# Single substitutions in a minibinder against TsaE

The target was the tRNA threonylcarbamoyladenosine biosynthesis protein TsaE from Gemmatimonadota.

Target sequence: MSRSPSHESQLGPNALSEPELVHWGERVGATIQPPLWIALHGPLGAGKSVLARAICRGAGITGHIPSPSFTLVQGYSSPRSFPVHHVDLFRLQPGDPIEPLGWEELLSAPGLVLLEWAERAGDRQPADRWEVDMEYGSTPEQRVVRVKRLGSAPELLQW

Starting minibinder: NISVNYTRKIKEALDKGDKKAFKKLYKEFEKVIKKYFKEQGLELGKNPIYLYAKRLEREFKKRQ

Structure prediction before any mutation:
């Protein structure tokens, strides 16, 4: 059974194994209509990077997808004819200005943005976005995932 | 986050009108970031931090 886009403002919470998370992420990358800003929240190890890379792969990004630790922002060109920006604010220190990362350029970019540690960007994010909350599940192999659609962001994709 | 330190310093040099510092920092930044992205096999040209630096360079040239 294929999953249709959701008209609801929230999806989950749902307990997913890593393969299920990867599969859903790849479907998101393969099917969403840009522009889309996806804000990823959760503790270290909750699967944010796993999901971000899965979405990149779904959008057709191949090869090595390293954590964007040098620039905090890594860009790719999707064969779906839009850019994909993978952003990781883990190393952004409290009080650091965000403009030197090229934040305005990022906000103006078409396509897909995948933002890890999104809480560190505060209100400096588009109103139209997905908010993904990830938590450890009841077993070491599971993650609990919830997605909220904010504003006029694209409709949520079912599990 | 070495690249963010560069763009911050480049912006500071631009704001102060320090042309010598701007040119030196921008050339260093461009060399470092191009080397890093080449070694990683990653696309640089549409990266937001690089686009930001290019915007600062355009502003610098306008002030010449």

All structures were computer models, and every effect on binding was predicted from them rather than measured.

## K46I

Computed binding went up with K46I, in the loop preceding the binder's third helix. The lysine had only grazed target H85. Isoleucine lay against target strand residues G75 and Y76, and its backbone hydrogen-bonded to H85. A branched hydrocarbon probably covered this surface better than a flexible, charged chain, although the binder's N-terminus also gained contacts. This variant became the working design.

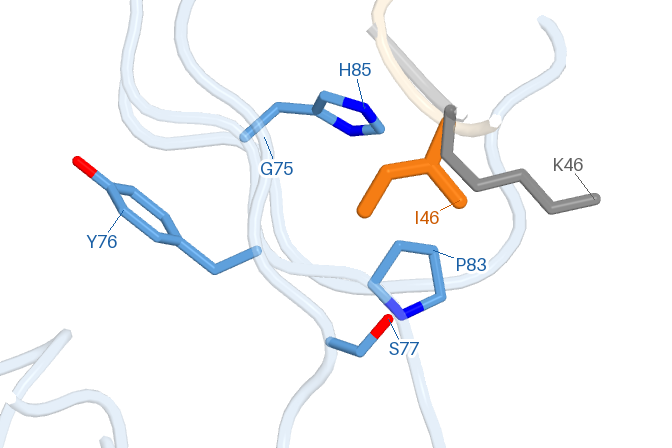
K46I beside target G75, Y76 and H85, with the old side chain in gray, the new one in orange and target residues in blue. The close-ups each come from a single predicted structure, whose polar contacts are dashed; the text follows the consensus of the predictions, so the two can differ.

## S3N

S3N, in the binder's first helix, was predicted to be tolerated. Serine had hydrogen-bonded to target T71 and the backbone of F70. Asparagine lost those bonds but rested against both loop residues, which may have compensated. The working design kept serine.

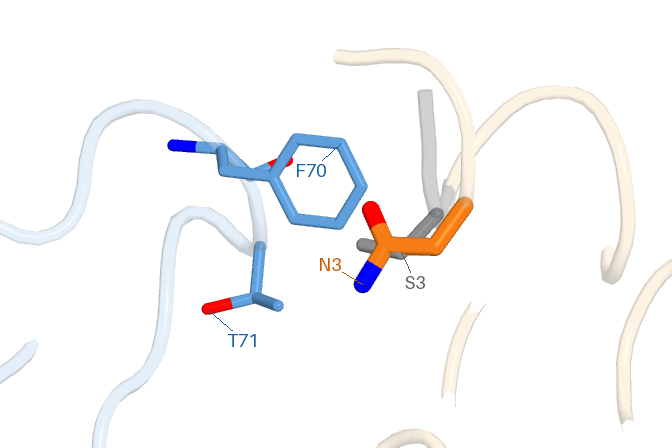
S3N with target F70 and T71.

## R55Y

Computed binding fell sharply with R55Y, in the third helix. Arginine had formed a salt bridge with target E105, whereas tyrosine found no lasting partner. Removing the positive charge opposite this acidic helix was the likely cause, and R55 was retained.

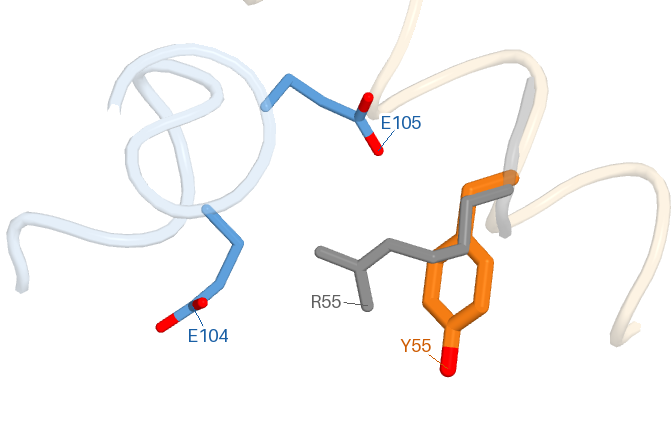
R55Y with target E104 and E105.

## K23E

The charge reversal K23E, in the second helix, left computed binding essentially unchanged. Neither side chain had steady contact with the target, consistent with a position outside the interface. Elsewhere, binder Q40 lost its hydrogen bond to target H64 without evident cost. The substitution was not carried forward.

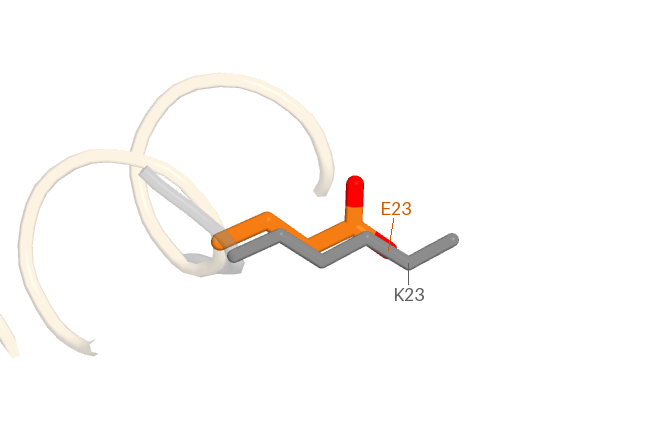
K23E, with no target residue near enough to be drawn.

## R8K

R8K, in the first helix, was predicted to be tolerated. Arginine had leaned against target P100, and lysine touched both P100 and P97. Both side chains have a hydrocarbon stem suited to a proline ring, which may explain their equivalence. R8 stayed.

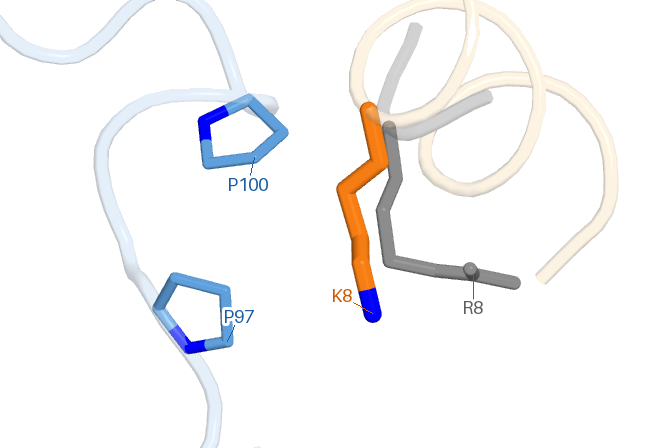
R8K with target P97 and P100.

## E43R

The loop substitution E43R was predicted to be damaging. Glutamate and arginine each hydrogen-bonded to target S77, so the local contacts did not explain the decline. Some backbone hydrogen bonds between the binder's N-terminus and the target were lost, but the same ones had disappeared harmlessly with R8K. The working design kept E43.

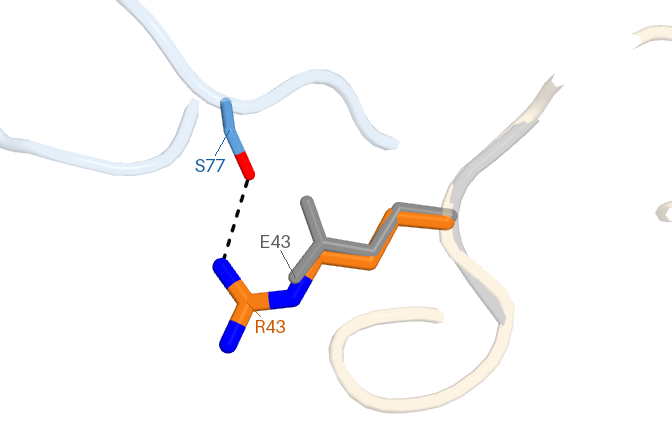
E43R with target S77.

## Y52Q

With Y52Q, in the third helix, computed binding dropped steeply. The tyrosine had spread across target E99, P100, G102 and E105. Glutamine hydrogen-bonded to the E99 backbone but lay against only P100 and G102. The new polar bond apparently could not replace the broad coverage of an aromatic ring, and Y52 was kept.

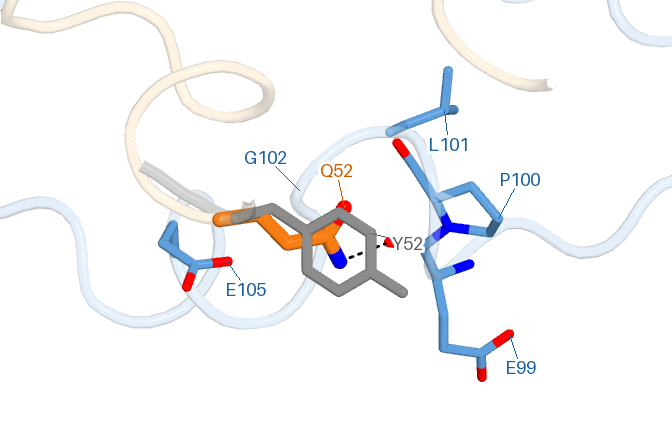
Y52Q with target E99, P100, G102 and E105.

## N47Y

Computed binding went down with N47Y, just before the third helix. Asparagine had hydrogen-bonded to the backbone of target V73. Tyrosine instead lay along Q74 and G75 and bonded to the G75 backbone, while binder I49 lost contact with V73. The bulky ring may have altered how this segment sat on the target strand. The variant was set aside.

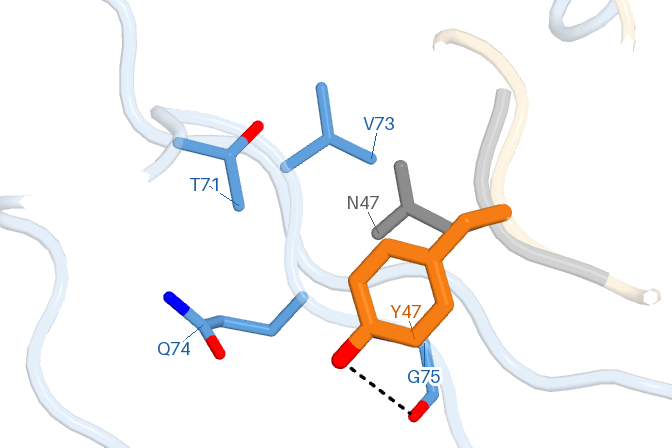
N47Y with target V73, Q74 and G75.

## I46Q

I46Q was predicted to be damaging. Glutamine preserved the backbone hydrogen bond to target H85 but gave up the isoleucine's contacts with G75 and Y76. Together with the weaker prediction for the original lysine, this suggested that nonpolar coverage of the strand mattered beyond the backbone bond. I46 remained.

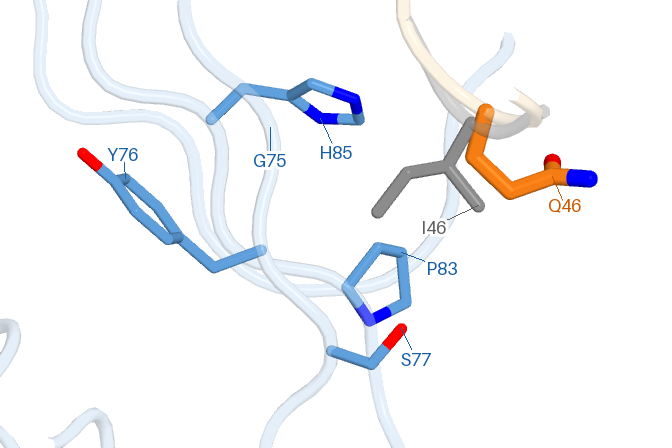
I46Q with target G75, Y76 and H85.

## I2V

Shortening the side chain with I2V, at the start of the first helix, made little difference to computed binding. Isoleucine had touched target F70 and formed backbone hydrogen bonds with S69 and F70, while valine held no stable contact. These interactions near the chain end therefore appeared dispensable. The working design was unchanged.

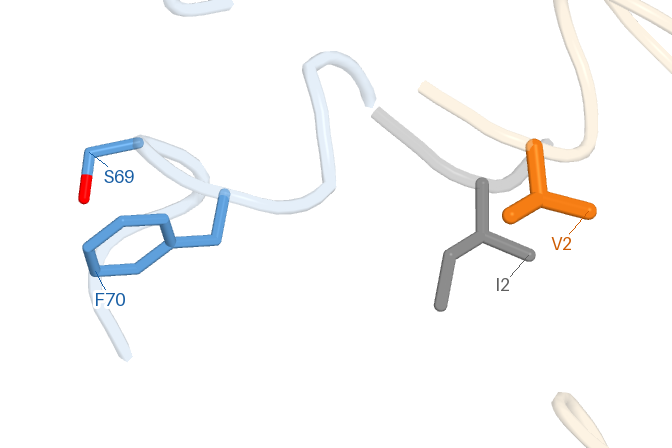
I2V with target S69 and F70.

## R8I

R8I was predicted to be tolerated. Isoleucine rested against target P100, as arginine had. Since arginine, lysine and isoleucine performed alike, the position seemed to supply hydrocarbon contact with no need for a positive charge. Arginine was left in place.

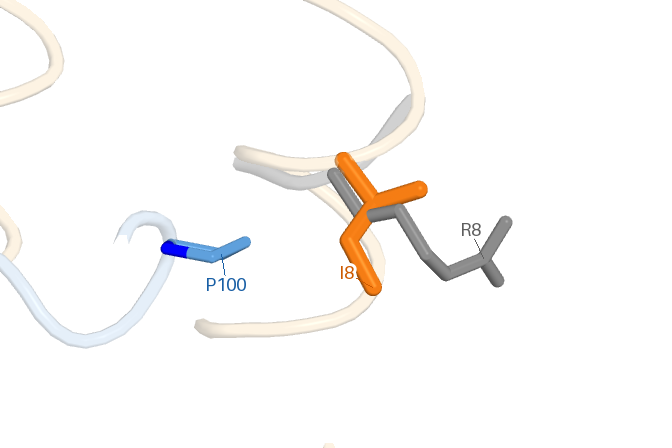
R8I with target P100.

## Q40S

Computed binding held steady with Q40S, in the second helix. Glutamine had hydrogen-bonded to target H64, which the shorter serine scarcely reached. As with K23E, losing this bond carried no apparent penalty, suggesting that it contributed little. Q40 was retained.

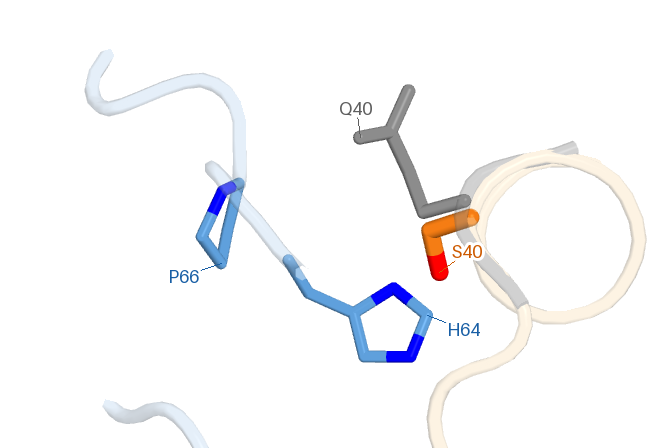
Q40S with target H64 and P66.

## F37H

F37H, also in the second helix, was predicted to be advantageous. Phenylalanine had only brushed target F70, and histidine made similarly marginal contact with T71, so its own contacts did not account for the gain. However, neighboring binder Y36 gained contact with target T71 and a hydrogen bond to Q74, and binder S3 settled against T71. Binder I33 left F70, and some N-terminal hydrogen bonds were lost. The smaller, more polar ring may have let its neighbors fit the target loop better. This variant became the working design, now carrying K46I/F37H.

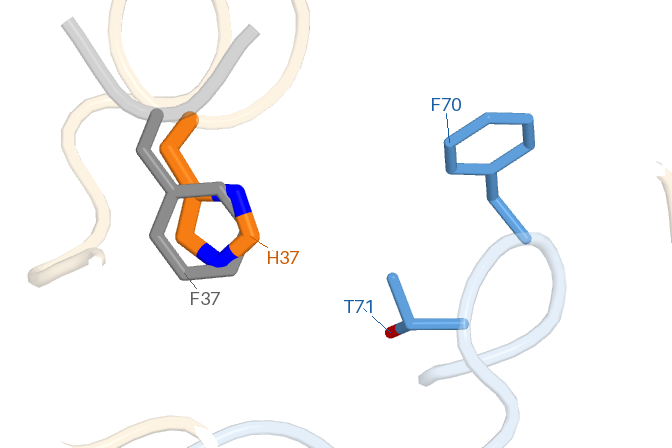
F37H with target F70 and T71.

## Q40Y

Q40Y lowered computed binding. Tyrosine traded the glutamine's hydrogen bond to target H64 for contact with P66, while binder L42 lost its own contact with P66 and binder S3 loosened from F70 and T71. Because serine had been tolerated here, albeit before F37H, crowding by the ring was a likelier cause than the missing bond. The working design kept glutamine.

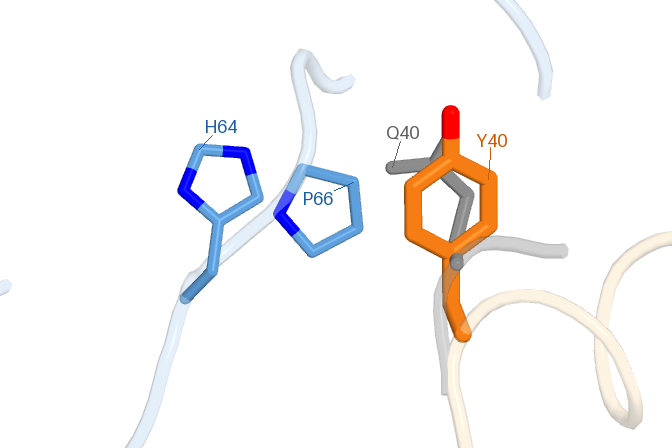
Q40Y with target H64 and P66.

## N1S

At the binder's N-terminus, N1S was predicted to be tolerated. Asparagine had been only loosely near target F70 and R91. Serine hydrogen-bonded to the F70 backbone and touched L72, while binder Y36 lost contact with T71. The local additions brought no net benefit, and the substitution was not adopted.

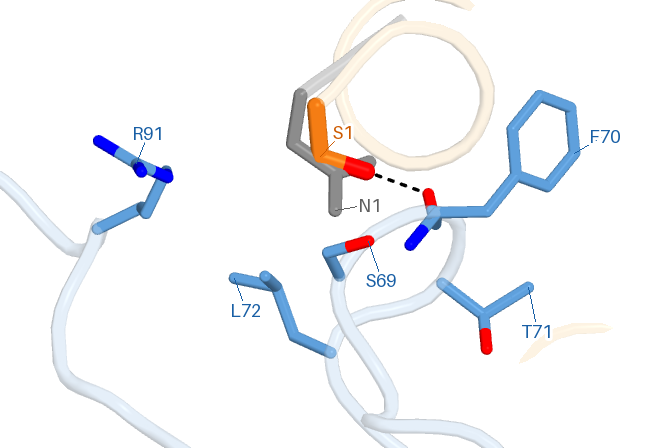
N1S with target F70, L72 and R91.

## Y52H

Computed binding declined with Y52H. Histidine remained against target P100 and G102 but lacked the tyrosine's contacts with E99 and E105, and binder P48 also lost contact with E105. Like glutamine, the smaller ring covered only part of the patch, suggesting that aromatic character was insufficient without the reach of tyrosine. Y52 was again retained.

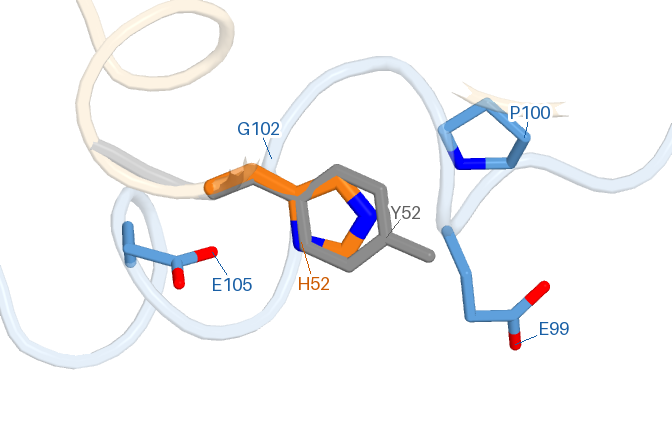
Y52H with target E99, P100, G102 and E105.

## P48H

P48H, at the start of the third helix, was predicted to be severely damaging. Proline had nestled among target V73, H85, G102, E105 and L106. Histidine touched the same residues and added a hydrogen bond to H85, but binder I46 lost its backbone bond to H85 and binder S3 lost contacts with F70. A larger polar ring probably fitted this partly hydrophobic site poorly, and removing proline may also have loosened the start of the helix. P48 was kept.

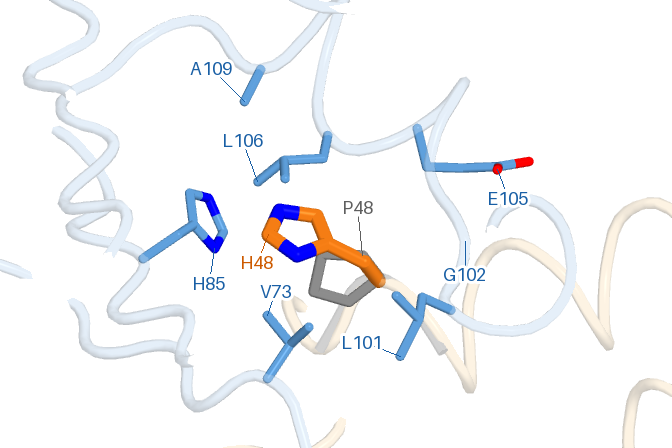
P48H with target V73, H85, G102, E105 and L106.

## Final design

The best design overall carried K46I/F37H, and its computed binding was far above that of the starting minibinder, with a confidently predicted interface.

Final sequence: NISVNYTRKIKEALDKGDKKAFKKLYKEFEKVIKKYHKEQGLELGINPIYLYAKRLEREFKKRQ

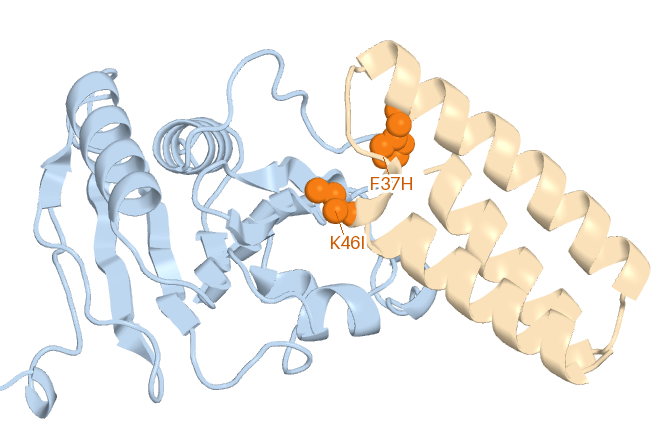
The final complex, with the target in pale blue, the binder in pale orange and the side chains that differ from the start as orange spheres.

## What the target wants from a binder

The predictions placed the greatest weight on the binder's third helix. They favored a compact proline at position 48 against target V73, H85 and L106, a broad tyrosine ring at 52 spanning target E99, P100, G102 and E105, and a positive arginine at 55 paired with target E105. Substitutions at these positions produced the largest computed losses.

In the preceding binder loop, the predictions favored hydrophobic isoleucine at 46 over target G75 and Y76, asparagine at 47 bonded to the target V73 backbone, and glutamate over arginine at 43, for reasons that remained unclear. In the second helix, histidine was preferred to phenylalanine at 37, possibly through better placement of binder Y36. The first helix contacted target F70 and P100, but binder positions 1, 2, 3 and 8 accepted the alternatives tried, as did the noncontacting position 23.

The predictions argued against bulky rings at binder positions 40, 47 and 48, smaller side chains at 52, long polar ones at 46, and loss of the charge at 55. An added hydrogen bond did not improve computed binding when it came at the expense of surface coverage or neighboring contacts.